Mutating a nanobody against a bacterial organic solvent tolerance-like N-terminal domain-containing protein

Target: MSITLEERQPRTDMEITSIDFQADEAIITAEGNMGEYGRTYASYHLSYNAERTGGTYTAQGRGFLNADSMASGAAVGVWRREGSMLYMDELVNIHDGSQNLGKIVIDGLKRTMVMDVYVLS

Starting nanobody binder, numbered sequentially along its chain: QVQLQESGGGLVQAGGSLRLSCAASGRTSSLKTVGWFRQAPGKEREFVAAISLDTGVTKYVDSVKGRFTISRDNSKNTVYLEMNSLKPEDTAVYYCGASERFDVYRTSESAYDYWGQGTQVTVSS

Backbone model:
Amino acid sequence: MSITLEERQPRTDMEITSIDFQADEAIITAEGNMGEYGRTYASYHLSYNAERTGGTYTAQGRGFLNADSMASGAAVGVWRREGSMLYMDELVNIHDGSQNLGKIVIDGLKRTMVMDVYVLS
Amino acid sequence: QVQLQESGGGLVQAGGSLRLSCAASGRTSSLKTVGWFRQAPGKEREFVAAISLDTGVTKYVDSVKGRFTISRDNSKNTVYLEMNSLKPEDTAVYYCGASERFDVYRTSESAYDYWGQGTQVTVSS
Repeated sequence: MSITLEERQPRTDMEITSIDFQADEAIITAEGNMGEYGRTYASYHLSYNAERTGGTYTAQGRGFLNADSMASGAAVGVWRREGSMLYMDELVNIHDGSQNLGKIVIDGLKRTMVMDVYVLS
Repeated sequence: QVQLQESGGGLVQAGGSLRLSCAASGRTSSLKTVGWFRQAPGKEREFVAAISLDTGVTKYVDSVKGRFTISRDNSKNTVYLEMNSLKPEDTAVYYCGASERFDVYRTSESAYDYWGQGTQVTVSS
């Protein structure tokens, strides 16, 4: 059985604003324009597995939609590292009740994040 | 508990213009996306255009780009479709749909929760 997912929005580019490495976790922050979610700021809290090349994470995001309103979302996911590249897959719940699968690639040398966003519901 | 009512359809010569309106009533504060679809006889309902009520971001099907403009007036709970340079191929029943989710880039009927009853647009050659 295969699953085909519809895109929620076009691929988005965001910029990594910080990576805070700690002994047992990393905290990554990013910002950028995220389509209908507006000007978005997000934080990613990565826990290490025993091999320290992957694990689980949680994330929170807020987007400014206009002068009067914001979008919000929360995610849980898994991550893995290959050299300077991070690959992250997440399930996202948005405040409007929509749910997405997110696929994220971070380039640590270039300080970039690319997101693909697919409809779950 | 959202009701949508289209208006502004009619008969027009090729090259002419029409402006459709989609007025929303009921619990409209939860709406995020309004879109226009059209259905010609014997065909499935197809996407035309959509707008985000919060951000104003728009999406159009390629065949109407440059000719149609979608806009919103949130104070009146109304979305407009300005149709210029109309062609006989634009002849269809036009439906507005609304979604409570951020769906402006989704072009499927399944993205929309509420629908109007439609307004006929006929373009004669």

All structures and binding outcomes here are computed predictions, not measurements.

1. Does Y105K render the binder less effective at binding the target? Prediction: Yes, far less effective than the starting design, our first incumbent. The binder's Y105, in CDR3, rests against target loop residues Q9 and P10, and the mutant cannot be placed reliably. Aromatic rings pack well against proline, which a flexible lysine probably cannot match.

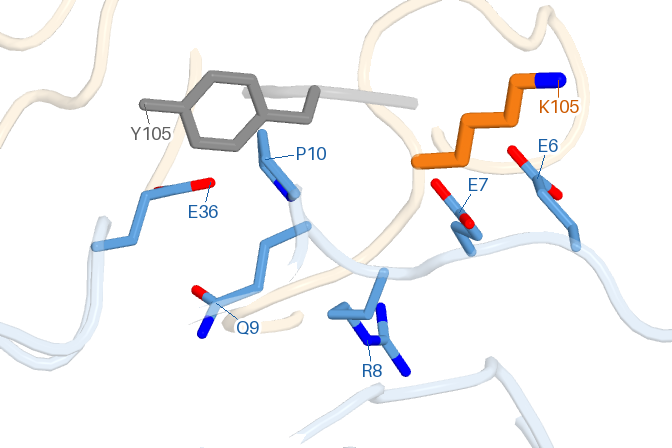
Y105K overlaid on the earlier pose near target Q9 and P10, with the old side chain gray, the new one orange and target residues blue. The close-ups each come from a single predicted structure, whose polar contacts are dashed; only those that persist from model to model count as bonds in the text.

2. Does R101H+V104H hurt or help binding? Prediction: It hurts greatly. In the incumbent's CDR3, R101 lies against target D96 and S98, while V104 touches target E36 and makes a backbone hydrogen bond to it. The mutant has no dependable pose, and neither histidine can be blamed individually.

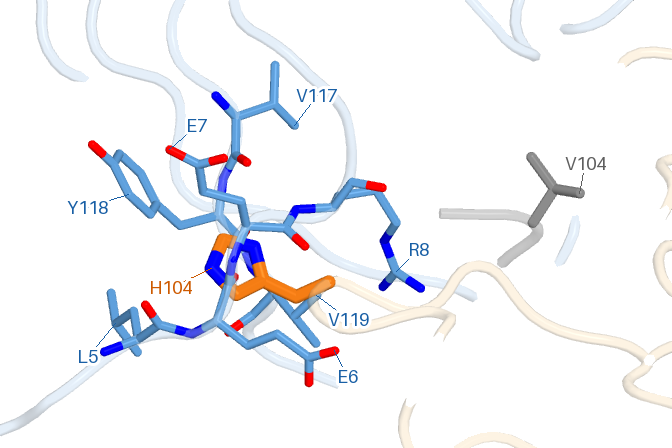
V104H overlaid on the earlier pose near target E6, R8 and V119.

3. Is V104N a good or bad idea for binding? Prediction: A bad idea; binding drops sharply. The mutant's position on the target becomes uncertain. Polar asparagine may be a poor substitute for valine's nonpolar surface against target E36.

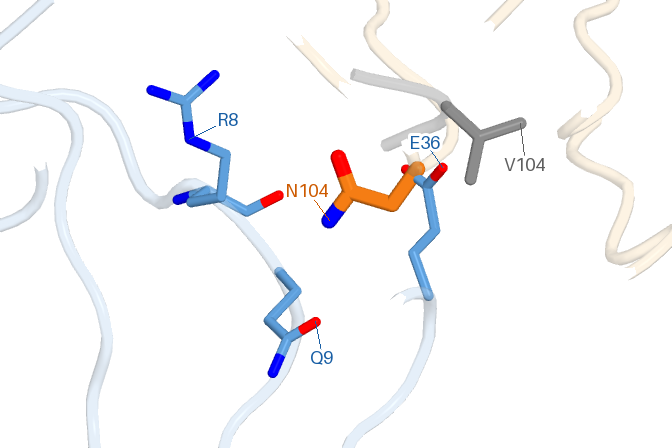
V104N overlaid on the earlier pose near target R8, Q9 and E36.

4. True or false: F102Q+R106N makes the binder weaker? Prediction: True, much weaker. In CDR3, F102 nestles among target E36, Y37, L65, A71, I94, H95 and D96, with a backbone hydrogen bond to D96. The binder's R106 forms a salt bridge with target E6 and touches V119. Losing the ring, the charge or both could explain why no convincing pose remains.

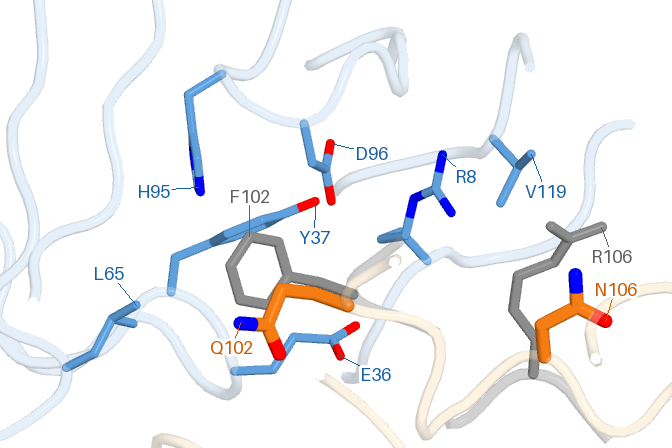
F102Q+R106N with target Y37, L65, D96 and V119.

5. What is the expected effect of R106Y on binding? Prediction: It is greatly diminished. The mutant finds no reliable placement. Tyrosine removes a positive charge near the target's own R8, but cannot form the salt bridge to target E6, which appears to matter more.

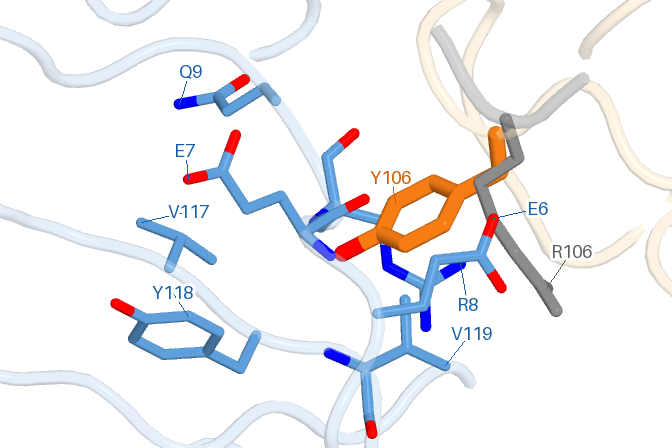
R106Y overlaid on the earlier pose near target E6, R8 and V119.

6. Does T33S+Y105K render the binder less effective? Prediction: Yes, far less effective. The binder's T33, in CDR1, only grazes target E36. Y105K is enough by itself to unsettle the pose, and adding serine does not restore it.

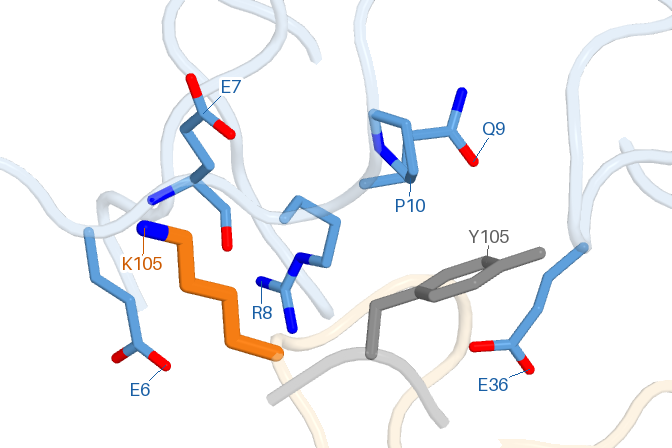
Y105K overlaid on the earlier pose near target Q9, P10 and E36.

7. Does Y105D hurt or help binding? Prediction: It hurts greatly. As with lysine, no trustworthy pose emerges. Since both charges fare badly, the likely problem is the missing ring against target Q9 and P10.

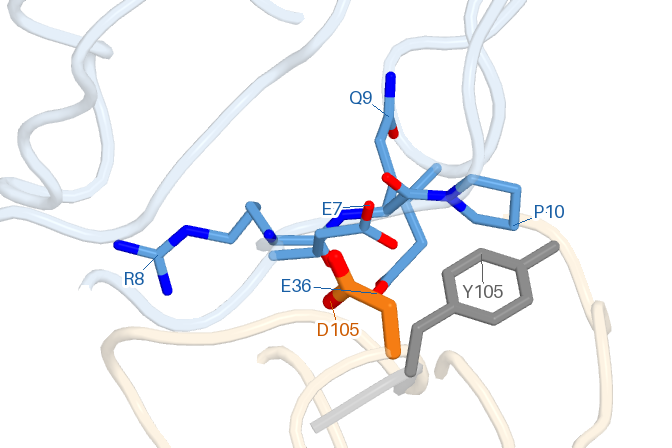
Y105D overlaid on the earlier pose near target R8, Q9 and P10.

8. Is D54L+F102I a good or bad idea? Prediction: A bad idea; binding falls steeply. The binder's D54, in CDR2, touches target L65 and makes a backbone hydrogen bond to N66. Isoleucine keeps position 102 hydrophobic but lacks the flat ring that meets target Y37 and L65. Either mutation could account for the uncertain pose.

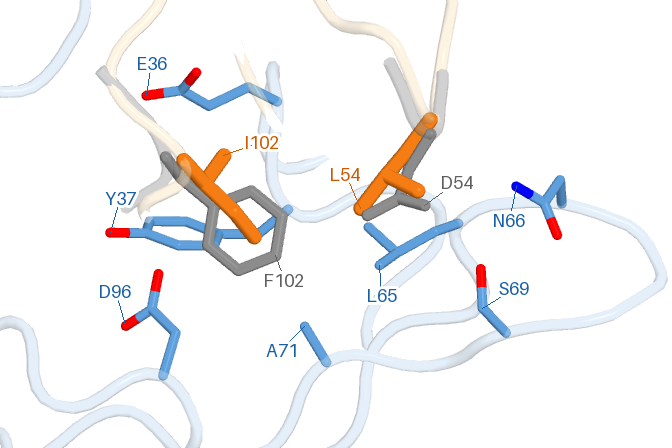
D54L+F102I with target Y37, L65, N66 and S69.

9. True or false: V57I makes the binder weaker? Prediction: False, it becomes stronger. V57, in CDR2, has no consistent contact with the target, whereas I57 reaches G35 on a target strand. The extra carbon plausibly fills space beside a residue with no side chain. This mutant becomes the incumbent.

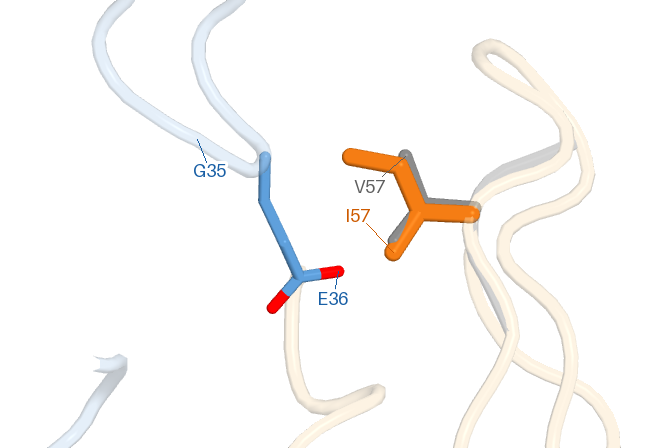
V57I with target G35 and E36.

10. What is the expected effect of V104Y on binding? Prediction: It is greatly diminished. The incumbent's V104 both touches and hydrogen bonds to target E36, but the mutant cannot be positioned with confidence. The larger ring may disturb the local backbone fit in this design.

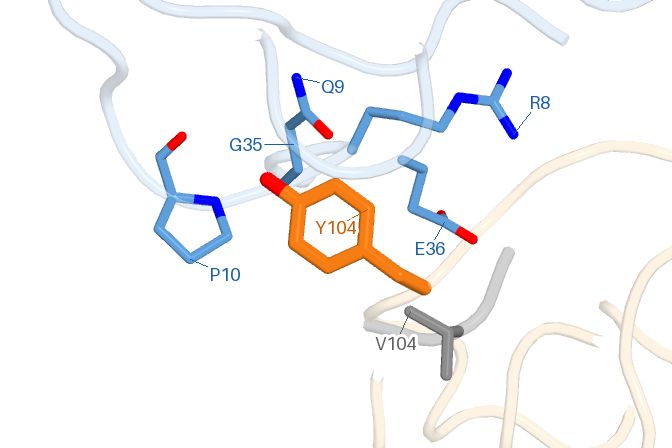
V104Y overlaid on the earlier pose near target Q9, P10 and E36.

11. Does D103Y render the binder less effective? Prediction: Yes, far less effective. D103, in CDR3, forms a salt bridge with target R8 and a backbone hydrogen bond to target E36. The mutant has no settled pose, perhaps because tyrosine is too bulky to serve as a close polar partner for that arginine.

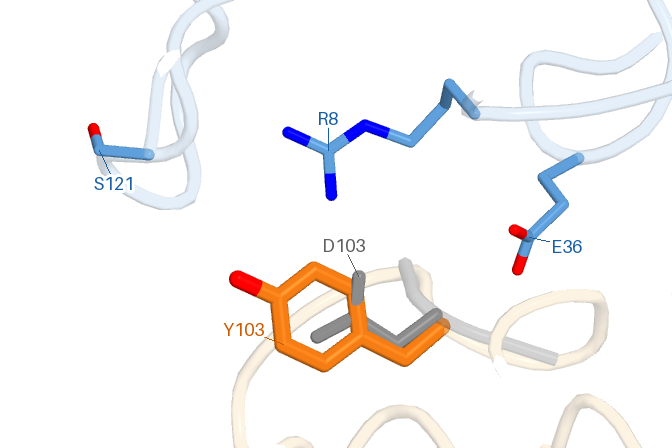
D103Y with target R8, E36 and S121.

12. Does D103H+V104N hurt or help binding? Prediction: It hurts greatly. Both binder residues that hydrogen bond to target E36 are replaced, and the pose becomes unreliable. V104N is already damaging alone in the starting design, so this says little about histidine.

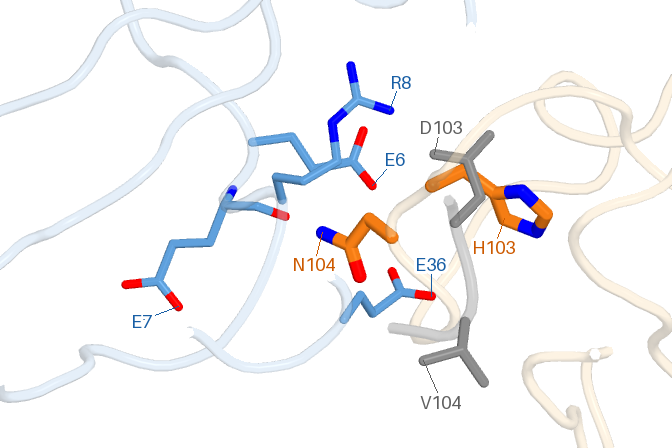
D103H+V104N overlaid on the earlier pose near target R8 and E36.

13. Is R101K+S108G a good or bad idea? Prediction: A good idea; affinity rises. K101 keeps a positive charge against target D96 and still touches S98, though it lacks the hydrogen bond that the incumbent's R101 makes to the backbone of target S121. Binder position 108, in CDR3, has no lasting target contact before or after. The contacts do not explain the gain, and neither mutation can take sole credit. Both pass into the new incumbent.

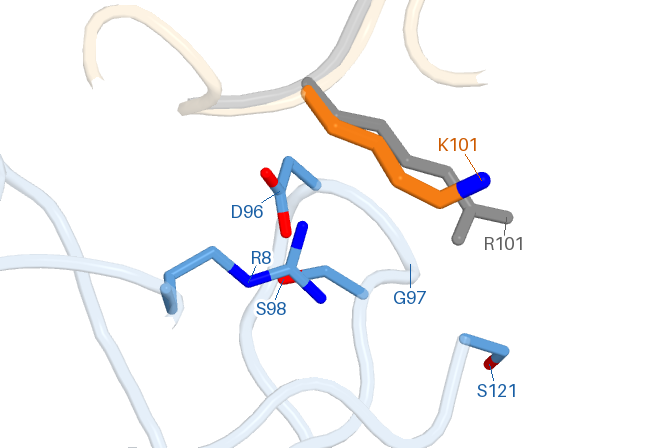
R101K with target D96, S98 and S121.

14. True or false: D54S+Y105R makes the binder weaker? Prediction: True, much weaker. The incumbent's D54 hydrogen bonds to target S69 as well as meeting L65 and N66, and the mutant has no credible pose. Losing the Y105 ring fits the earlier results, but serine may also contribute.

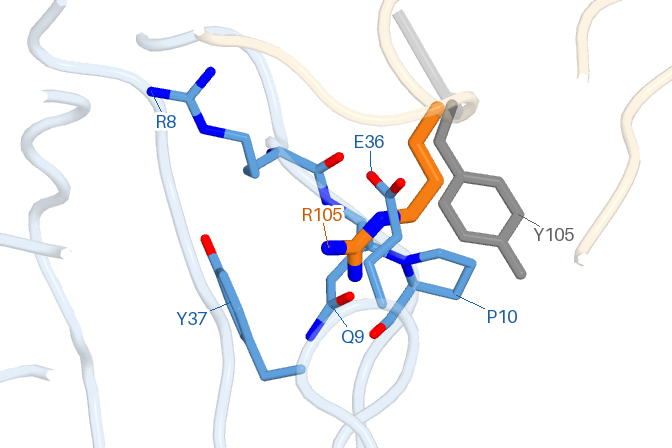
Y105R overlaid on the earlier pose near target Q9, P10 and E36.

15. What is the expected effect of V104Y now that the incumbent carries K101 and G108? Prediction: Binding is diminished, though less drastically than before. Y104 still touches target E36, but binder residues 103 and 104 both lose their backbone hydrogen bonds to it. New contacts from binder T55 to target E36, and from binder Y105 to target E7 and R8, apparently do not compensate.

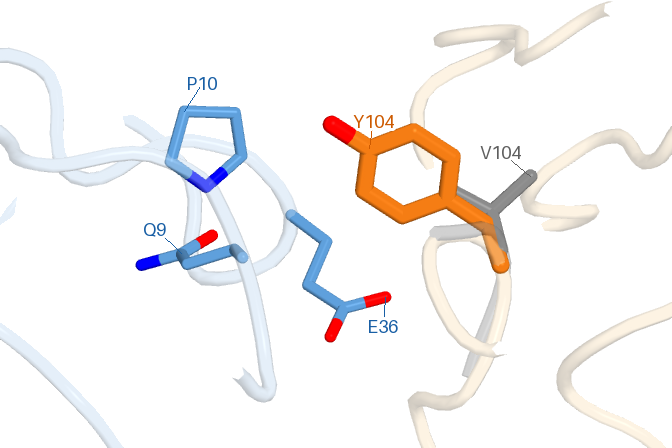
V104Y with target Q9, P10 and E36.

16. Does F102Y render the binder less effective? Prediction: No, about equally effective. Y102 keeps the backbone hydrogen bond to target D96 and most of the surrounding contacts, losing those with A71 and I94. Retaining an aromatic ring seems sufficient, and the hydroxyl brings no evident benefit. The incumbent keeps F102.

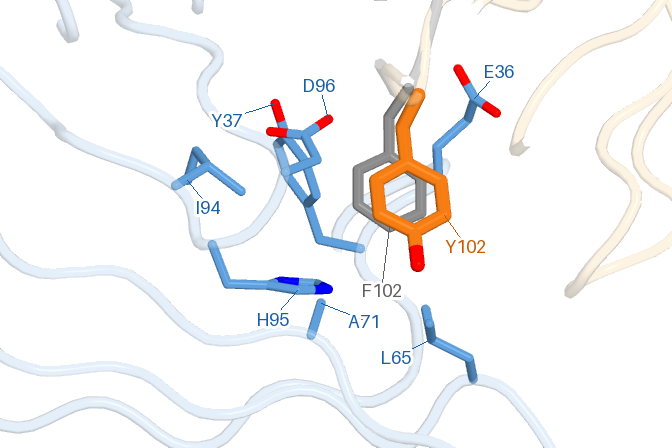
F102Y with target Y37, L65, A71, I94 and D96.

17. Does D103N hurt or help binding? Prediction: It helps. The salt bridge to target R8 becomes a hydrogen bond, and the backbone bond to target E36 stays. Asparagine is about the size of aspartate, so it may preserve the fit while removing a negative charge near the acidic E36. N103 joins the incumbent.

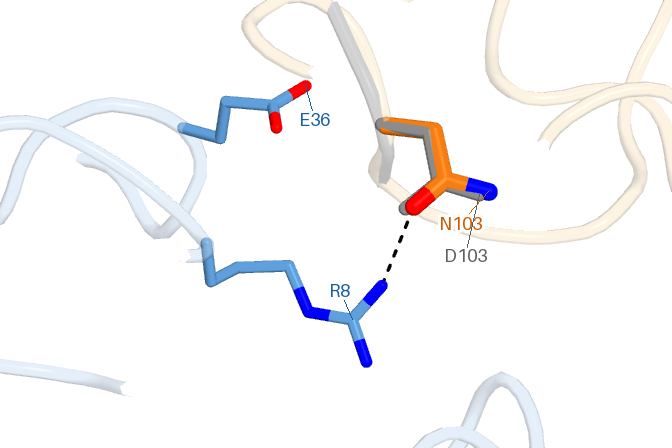
D103N with target R8 and E36.

18. With N103 in place, is V104Y a good or bad idea? Prediction: Neither; binding holds roughly steady. Y104 again touches target E36 without the backbone hydrogen bond, but N103 keeps its own, which may explain the milder outcome. Binder I57 gains contact with target E36, F102 gains a backbone hydrogen bond to target R8, and Y105 trades target E36 for E7. The incumbent keeps V104.

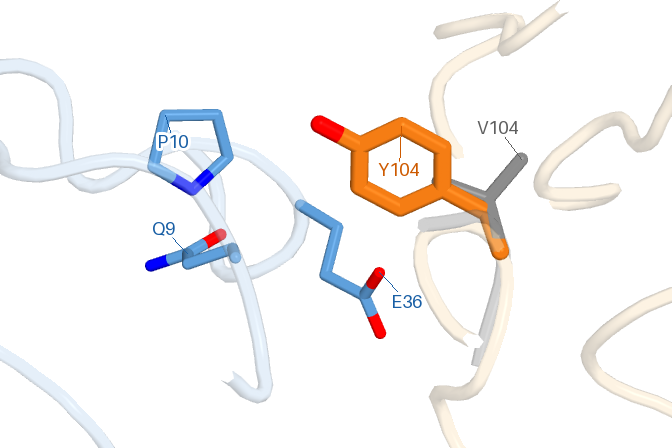
V104Y with target Q9, P10 and E36.

The best design carries V57I+R101K+D103N+S108G. It has a confidently modelled interface and is predicted to bind far better than the starting design.

Final sequence: QVQLQESGGGLVQAGGSLRLSCAASGRTSSLKTVGWFRQAPGKEREFVAAISLDTGITKYVDSVKGRFTISRDNSKNTVYLEMNSLKPEDTAVYYCGASEKFNVYRTGESAYDYWGQGTQVTVSS

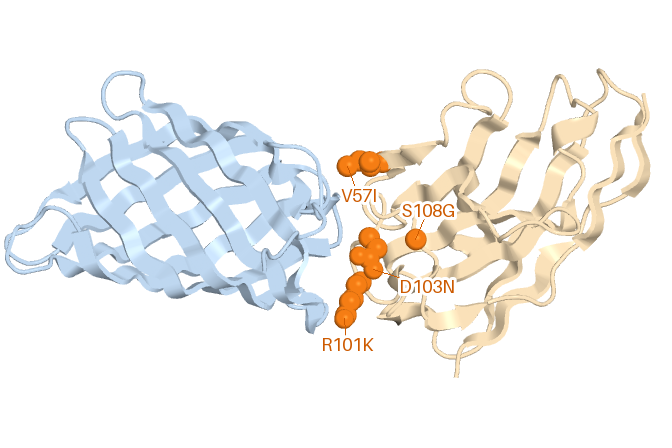
The final complex, with the target pale blue, the binder pale orange and side chains that differ from the start as orange spheres.

Against this target, the predictions favor an interface carried by binder CDR3 positions 101 to 106. They favor an aromatic ring, phenylalanine or tyrosine, at 102 among target Y37, L65 and H95. Tyrosine suits 105 against target Q9 and P10, and arginine suits 106 opposite target E6. At 103, a small polar side chain facing target R8 does well, with asparagine ahead of aspartate. Valine is the safest choice at 104, preserving the backbone hydrogen bond to target E36. Lysine at 101, beside target D96, is favored together with glycine at 108, although their separate effects are unknown.

In CDR2, the predictions favor isoleucine at 57, though its contact with target G35 is not evident in the final model. Binder D54 and T55 rest against target L65, with D54 also bonding to N66 and S69, but neither is mutated alone.

The predictions argue against charged replacements at 105, tyrosine at 103 or 106, and asparagine at 104. Tyrosine at 104 ranges from very harmful to neutral depending on the rest of the binder, and never improves predicted binding.